Q: The target is a lipocalin-like domain-containing protein from Actinomycetes.

Target sequence: MKGVPSMTITGHAAARNGREAREEVRRKLLGAWQLVSYTARSTEGEVIHPLGTTPYGLIVYTAEGYMSAQLGRGDRSPMRSARLEDAAADELTQAAAGYLAYGGPFEVVDPVTVEHHVTTSLFPNWIGRSQVRKVRFEGALLKLSVAAPTRLWGAERTAELTWSRLA

Starting binder: MRELTREDFQRMAEDVAQAFIDAGGDAKKLEEALEKLAEEYAEELGEKGKENFILIAEFMQRNMQFQGMDAREFAEELRRRR

Folding the sequences together gives this model.
Amino acid sequence: MKGVPSMTITGHAAARNGREAREEVRRKLLGAWQLVSYTARSTEGEVIHPLGTTPYGLIVYTAEGYMSAQLGRGDRSPMRSARLEDAAADELTQAAAGYLAYGGPFEVVDPVTVEHHVTTSLFPNWIGRSQVRKVRFEGALLKLSVAAPTRLWGAERTAELTWSRLA
Amino acid sequence: MRELTREDFQRMAEDVAQAFIDAGGDAKKLEEALEKLAEEYAEELGEKGKENFILIAEFMQRNMQFQGMDAREFAEELRRRR
Repeated sequence: MKGVPSMTITGHAAARNGREAREEVRRKLLGAWQLVSYTARSTEGEVIHPLGTTPYGLIVYTAEGYMSAQLGRGDRSPMRSARLEDAAADELTQAAAGYLAYGGPFEVVDPVTVEHHVTTSLFPNWIGRSQVRKVRFEGALLKLSVAAPTRLWGAERTAELTWSRLA
Repeated sequence: MRELTREDFQRMAEDVAQAFIDAGGDAKKLEEALEKLAEEYAEELGEKGKENFILIAEFMQRNMQFQGMDAREFAEELRRRR
């Protein structure tokens, strides 16, 4: 008895449920979100704040399939110059070093994972790369984390950004 | 005394990138290279030079982490984008 592909009703239902779960996550991501925190946590629980303890930011996901994100240190000072091209070199460095800005298409690839395909970025070296983020919803909060630990400030750390919905 | 110029910052950024490349993912080798460079900038440009060099190095390390790259992957990215 051969030649007919075997497809169980459980396997078909699981495939539909997986697609439905991805679509629900995508729908929940849509809109605008305000940055609450950016932490990097070691395996022993120590936490550092790569953009300080009062970061700010905005991330937007559109129904058309694009995202845009900007984040910055809360302690960035306004420049004294009225024109950016007149700013002192150290002012420019501090402004850029305390900020992240990027955007591009996004795709929910499974119920706990979103990919951001960066096509525009403050740091040009990100253009053409994909970011993989774990997605978790906790009540009204969105948590996006880097998929794997990386060594940062002397320890293996996992970065997590927490966002609250604006719209 | 002398003001840091755009050329000074460009050189600092290139030195940081080269330190990542030369270390090839070896964290101890990277740290030693960056510490040596920071002292050289302190001798040449004073404490302000050292401070800005460190700021640029920290910016690059944070970018590596935010992208989820390991140190070798990040070094290759810096080479491609120069």

Every structure and outcome here is computed, and nothing is measured.

Does the binder mutation G68I give the target a stronger partner than the starting design?

A: No, a weaker one is predicted. The binder's G68 sits in a loop and only grazes target V146 and T150. With isoleucine there is no reliable pose, perhaps because the loop needs glycine's small size or flexibility.

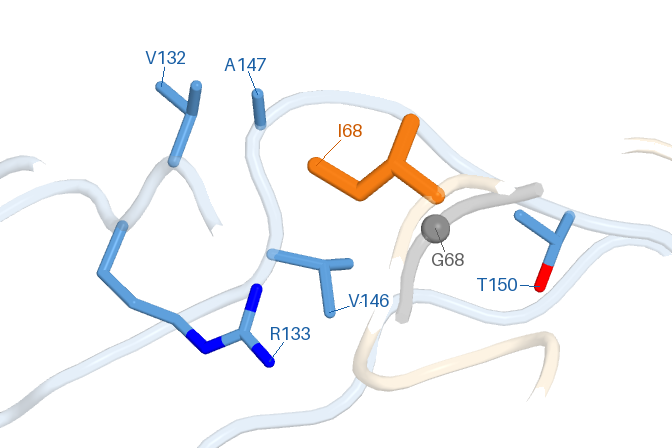
G68I near target V146 and T150, with the old residue gray, the new one orange and target residues blue. The close-ups each come from a single predicted structure, whose polar contacts are dashed; only those that persist from model to model count as bonds in the text.

Q: Could F66W weaken the interaction?

A: Yes, it is predicted to. F66, on binder helix 3, nestles among target Y38, L71, L100, Y102, W126 and L161. Tryptophan may be too bulky for this hydrophobic pocket, and the variant cannot be placed with confidence.

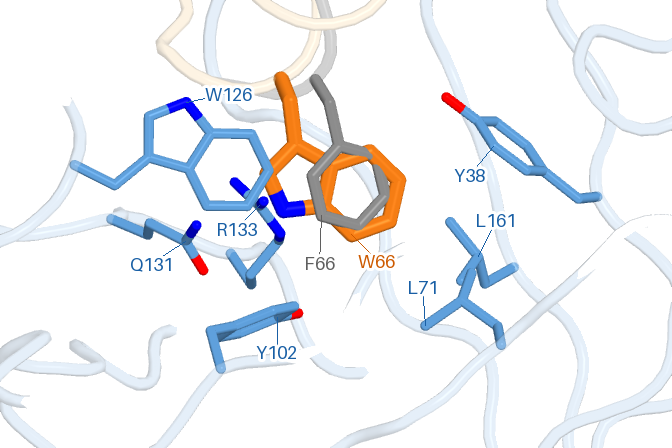
F66W among target Y38, L71, Y102, W126 and L161.

Q: Does M60Q hurt or help?

A: It hurts predicted binding. M60, on binder helix 3, rests against target F123. A polar amide is probably a poorer match for that ring, though the pose is too uncertain to tell.

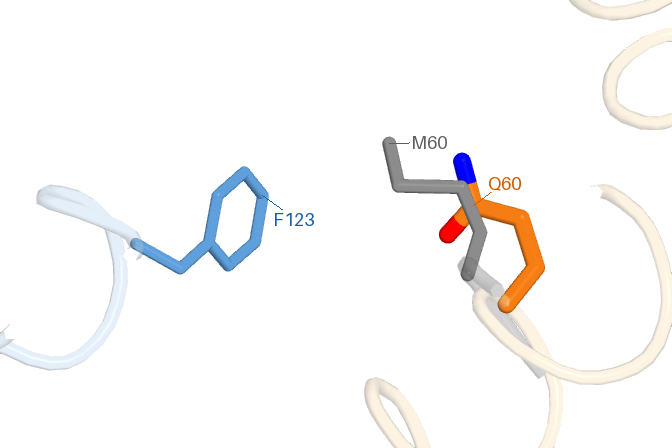
M60Q beside target F123.

Q: Which way does affinity move with F66M?

A: Sharply upward in the prediction, making this the current lead. Methionine gives up target L71 and W126 but keeps Y38, L100, Y102, L161 and the backbone hydrogen bond to R133. Binder M64 and Q65 gain contacts with target L152 and W153, respectively. A flexible side chain may let the helix settle better, even though binder R62 now approaches the like-charged target R73.

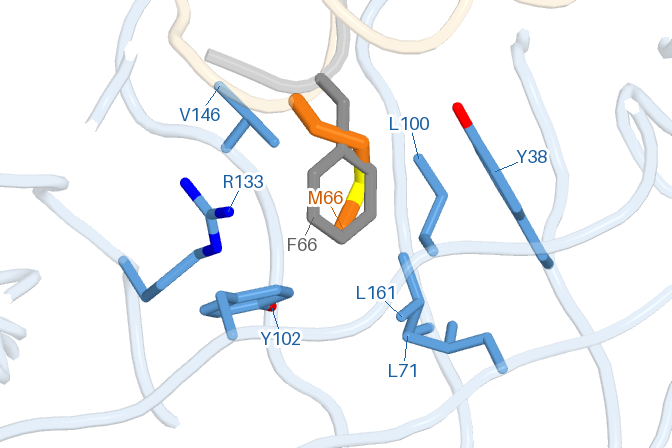
F66M among target Y38, L100, Y102, R133 and L161.

Q: Does I56R+Q67N make a stronger partner than the current lead?

A: No, a much weaker one is expected, with no dependable pose. On binder helix 3, I56 touches target T93, and Q67 lies against target W126 and Q131. Added charge or a shorter amide could disturb that packing, but this step cannot separate them.

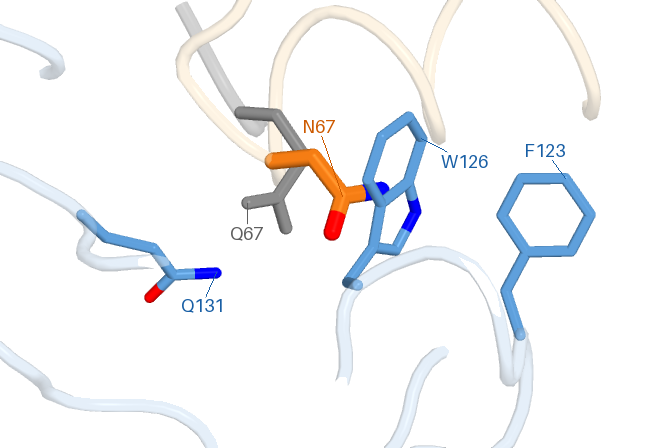
Q67N laid onto the earlier design's pose, near target F123, W126 and Q131.

Q: Could N52K+M60Y weaken the interaction?

A: Yes, modelled binding weakens. Binder N52, on helix 3, contacts target D90, whereas lysine merely brushes target Q94. Tyrosine loses methionine's hold on target F123, and contacts with target W153 and Y102 also go, despite a new one with A97. Neither mutation can be blamed alone.

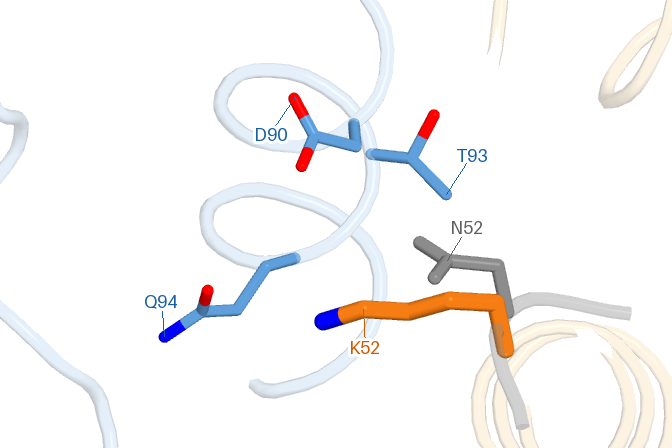
N52K near target D90, T93 and Q94.

Q: Say whether R6L+N52Y+R62N+E77K hurts or helps.

A: It hurts predicted binding badly and leaves the pose uncertain. In the current lead, binder R6 on helix 1 skims the target, and N52 meets target D90. Binder R62 on helix 3 hydrogen-bonds to the backbone of target P50 and A97, while E77 on helix 4 forms a salt bridge with target R129. Shortening the arginine and reversing the glutamate's charge are both plausible causes.

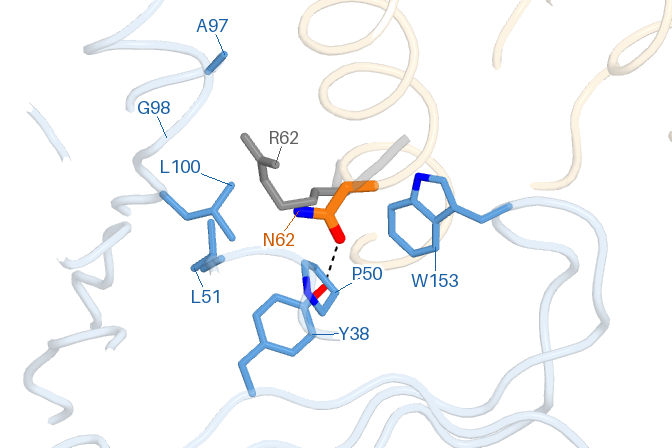
R62N near target P50, L51, A97 and W153.

Q: Where does affinity go with R62L alone?

A: Steeply downward, as computed. Leucine reaches target Y38 and L100 but cannot make arginine's hydrogen bonds, and binder M60 and Q65 lose target F123 and W153, respectively. Those bonds appear to outweigh any repulsion from target R73.

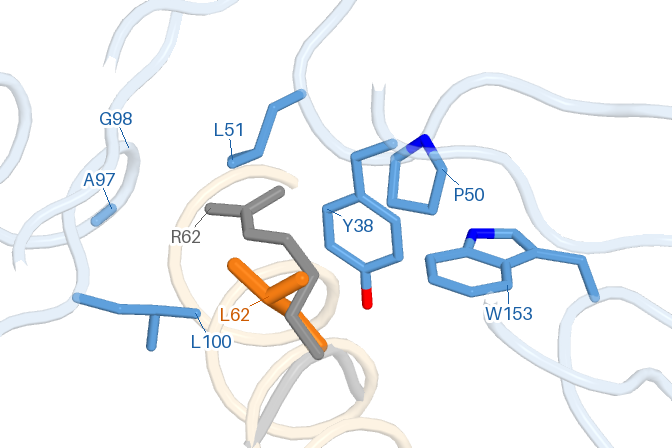
R62L near target Y38, P50, A97 and L100.

Q: Does F9E+F59I give the target a stronger partner?

A: No, a far weaker one is predicted, without a trustworthy pose. Binder F9 on helix 1 leans on target T93, and F59 on helix 3 covers target A97 and F123. Both rings go at once, one for a charge and one for a smaller branched side chain.

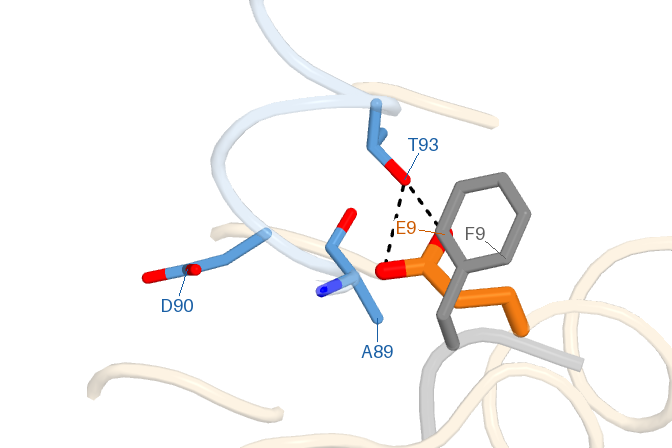
F9E near target A89, D90 and T93.

Q: Could Q65I weaken the interaction?

A: Yes, greatly, according to the prediction. Q65, on binder helix 3, hydrogen-bonds to target Y38 and lies against W153 and A159. Isoleucine cannot supply that bond, which may be why no convincing pose emerges.

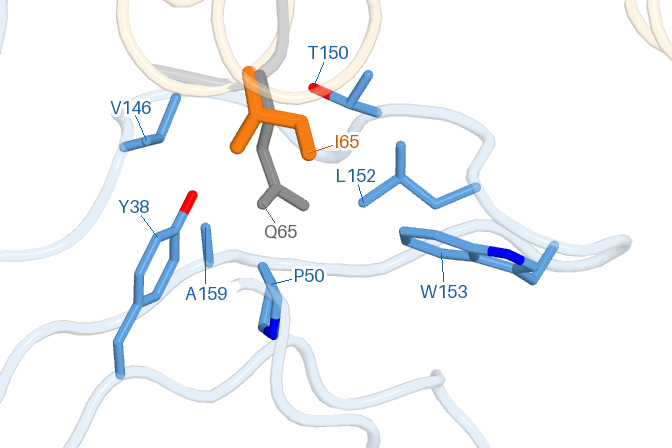
Q65I near target Y38, W153 and A159.

Q: Does F59I by itself hurt or help?

A: It severely hurts modelled binding, and the pose is unreliable even with binder F9 intact. The patch at target A97 and F123 seems to need the reach and flat face of phenylalanine.

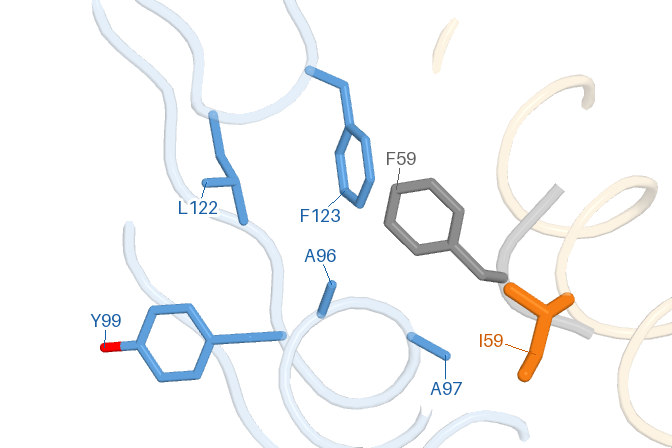
F59I near target A96, A97 and F123.

Q: Which direction does affinity take with Q65I+M66L+Q67M+F74Y?

A: Far downward in the prediction, with no clear pose. The mutations alter the binder's hydrogen bond to target Y38, its pocket residue M66, and two residues touching target W126, namely Q67 and helix 4's F74. Q65I is already damaging alone, so the others cannot be judged.

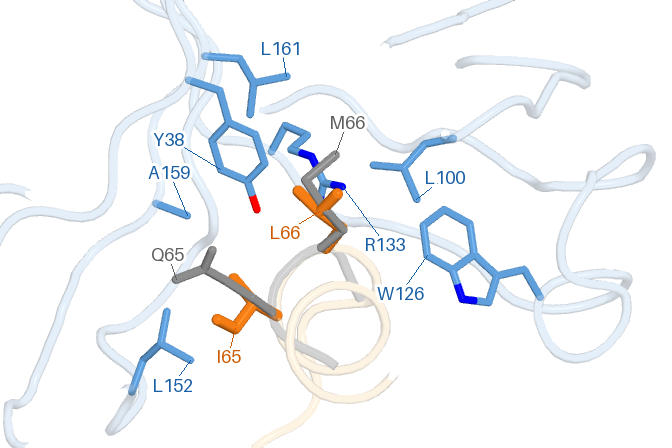
M66L and Q65I near target Y38, L100, A159 and L161.

Q: Does Q67F make a stronger partner?

A: No, a much weaker one is computed. Binder Q67 fits against target W126 and Q131, where a rigid ring may lack room. There is no credible pose to confirm that.

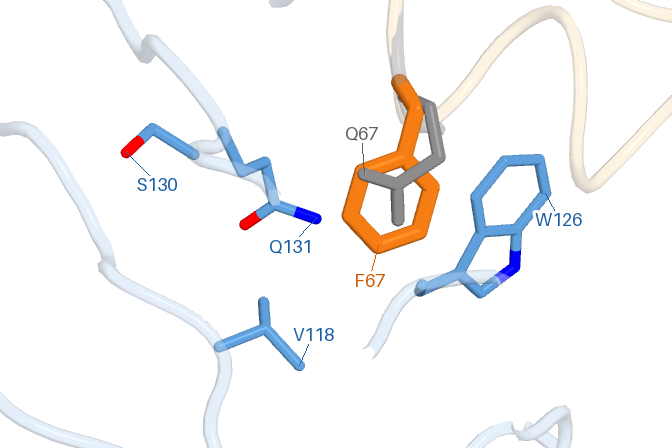
Q67F near target W126 and Q131.

Q: Could L55A+Q67S weaken the interaction?

A: Unlikely; it is predicted to strengthen it, and both mutations join F66M in the current lead. On binder helix 3, alanine only grazes target Q94, where leucine sits snugly, and serine keeps target W126 while releasing Q131. Binder N52 gains a hydrogen bond to target Q94 and binder R62 reaches target Y38, although binder M66 loses target L100 and Y102. Smaller side chains may let the helix reseat, but neither mutation earns the credit alone.

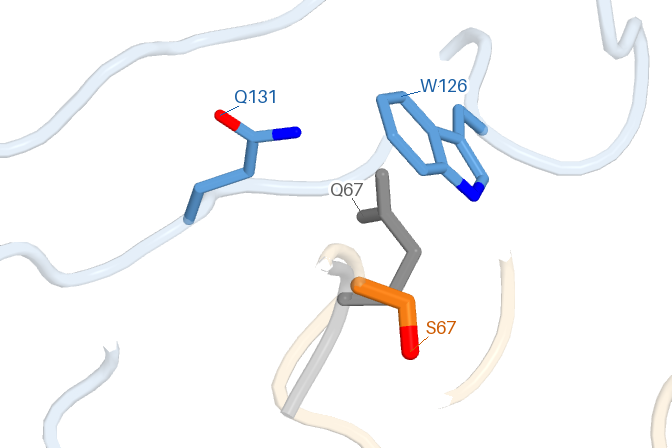
Q67S beside target W126 and Q131.

Q: Say whether F59Y hurts or helps.

A: It hurts expected binding greatly. Tyrosine keeps target A97 and F123 and adds A96, while binder E77 loses its hydrogen bond and packing with target N125. These changes hardly explain so large a drop; burying a hydroxyl in a nonpolar patch may be the cost.

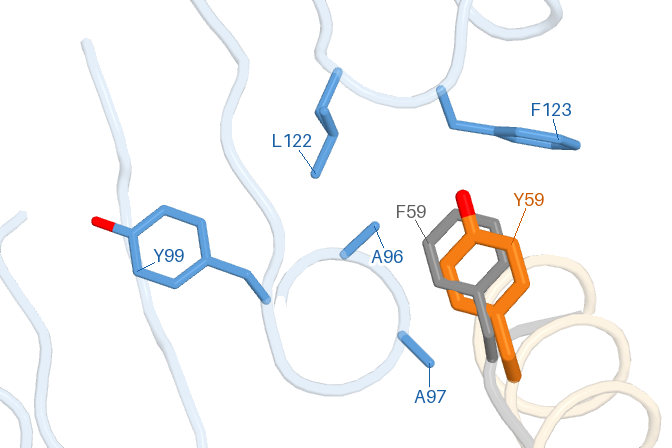
F59Y near target A96, A97 and F123.

Q: Which way does affinity move with F9I+M12F+N63M+A71P?

A: Upward in the prediction, so all four enter the current lead. On binder helix 3, M63 keeps asparagine's packing with target F123 and W126 and adds L100, though a backbone hydrogen bond to W126 goes. On helix 1, I9 retains target A89 but drops D90 and T93, and position 12 still makes no lasting contact. P71, on helix 4, just brushes target T150. Methionine plausibly suits its hydrophobic surroundings, but its contribution is not isolated.

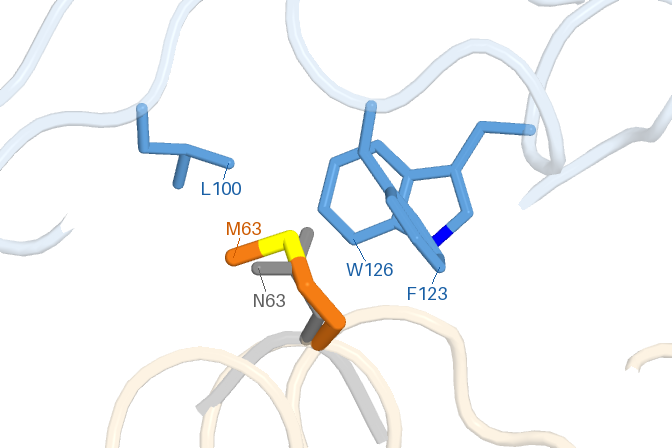
N63M among target L100, F123 and W126.

Q: Which design is best overall?

A: The one carrying F9I+M12F+L55A+N63M+F66M+Q67S+A71P. It is predicted to bind far better than the start, with a confidently modelled interface.

Final binder: MRELTREDIQRFAEDVAQAFIDAGGDAKKLEEALEKLAEEYAEELGEKGKENFIAIAEFMQRMMQMSGMDPREFAEELRRRR

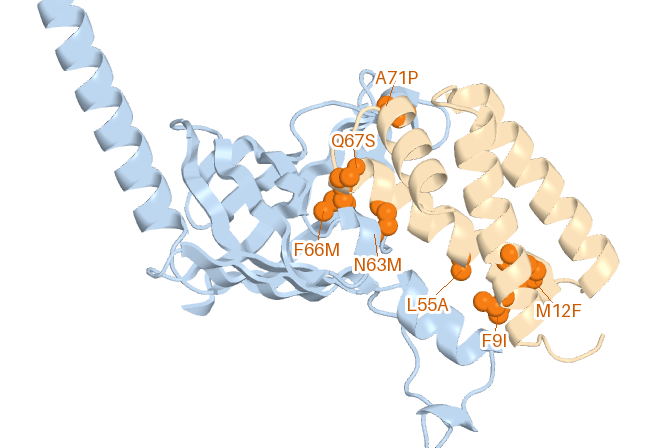
The final complex, with the target pale blue, the binder pale orange and side chains that differ from the start as orange spheres.

Q: What does this target want from a binder?

A: The predictions favor an interface carried by binder helix 3. It presents phenylalanine at 59 and methionine at 60 to target F123, and flexible methionine rather than an aromatic ring at 66 to the pocket around target Y38 and L161. Two polar anchors accompany them: binder R62 bonds to the target's backbone, and binder Q65 to target Y38.

Small residues at binder 55 and 67 and methionine at 63 are favored too, though only as parts of combinations. Salt bridges from binder K48 to target D90, and from binder E73 and E77 to target R129, persist but are not tested singly.

On the binder, the predictions argue against bulky replacements such as tryptophan at 66, phenylalanine at 67 or isoleucine at 68. They also disfavor swapping either polar anchor for a branched hydrophobic residue, putting glutamine at 60, or changing F59 to isoleucine or even tyrosine.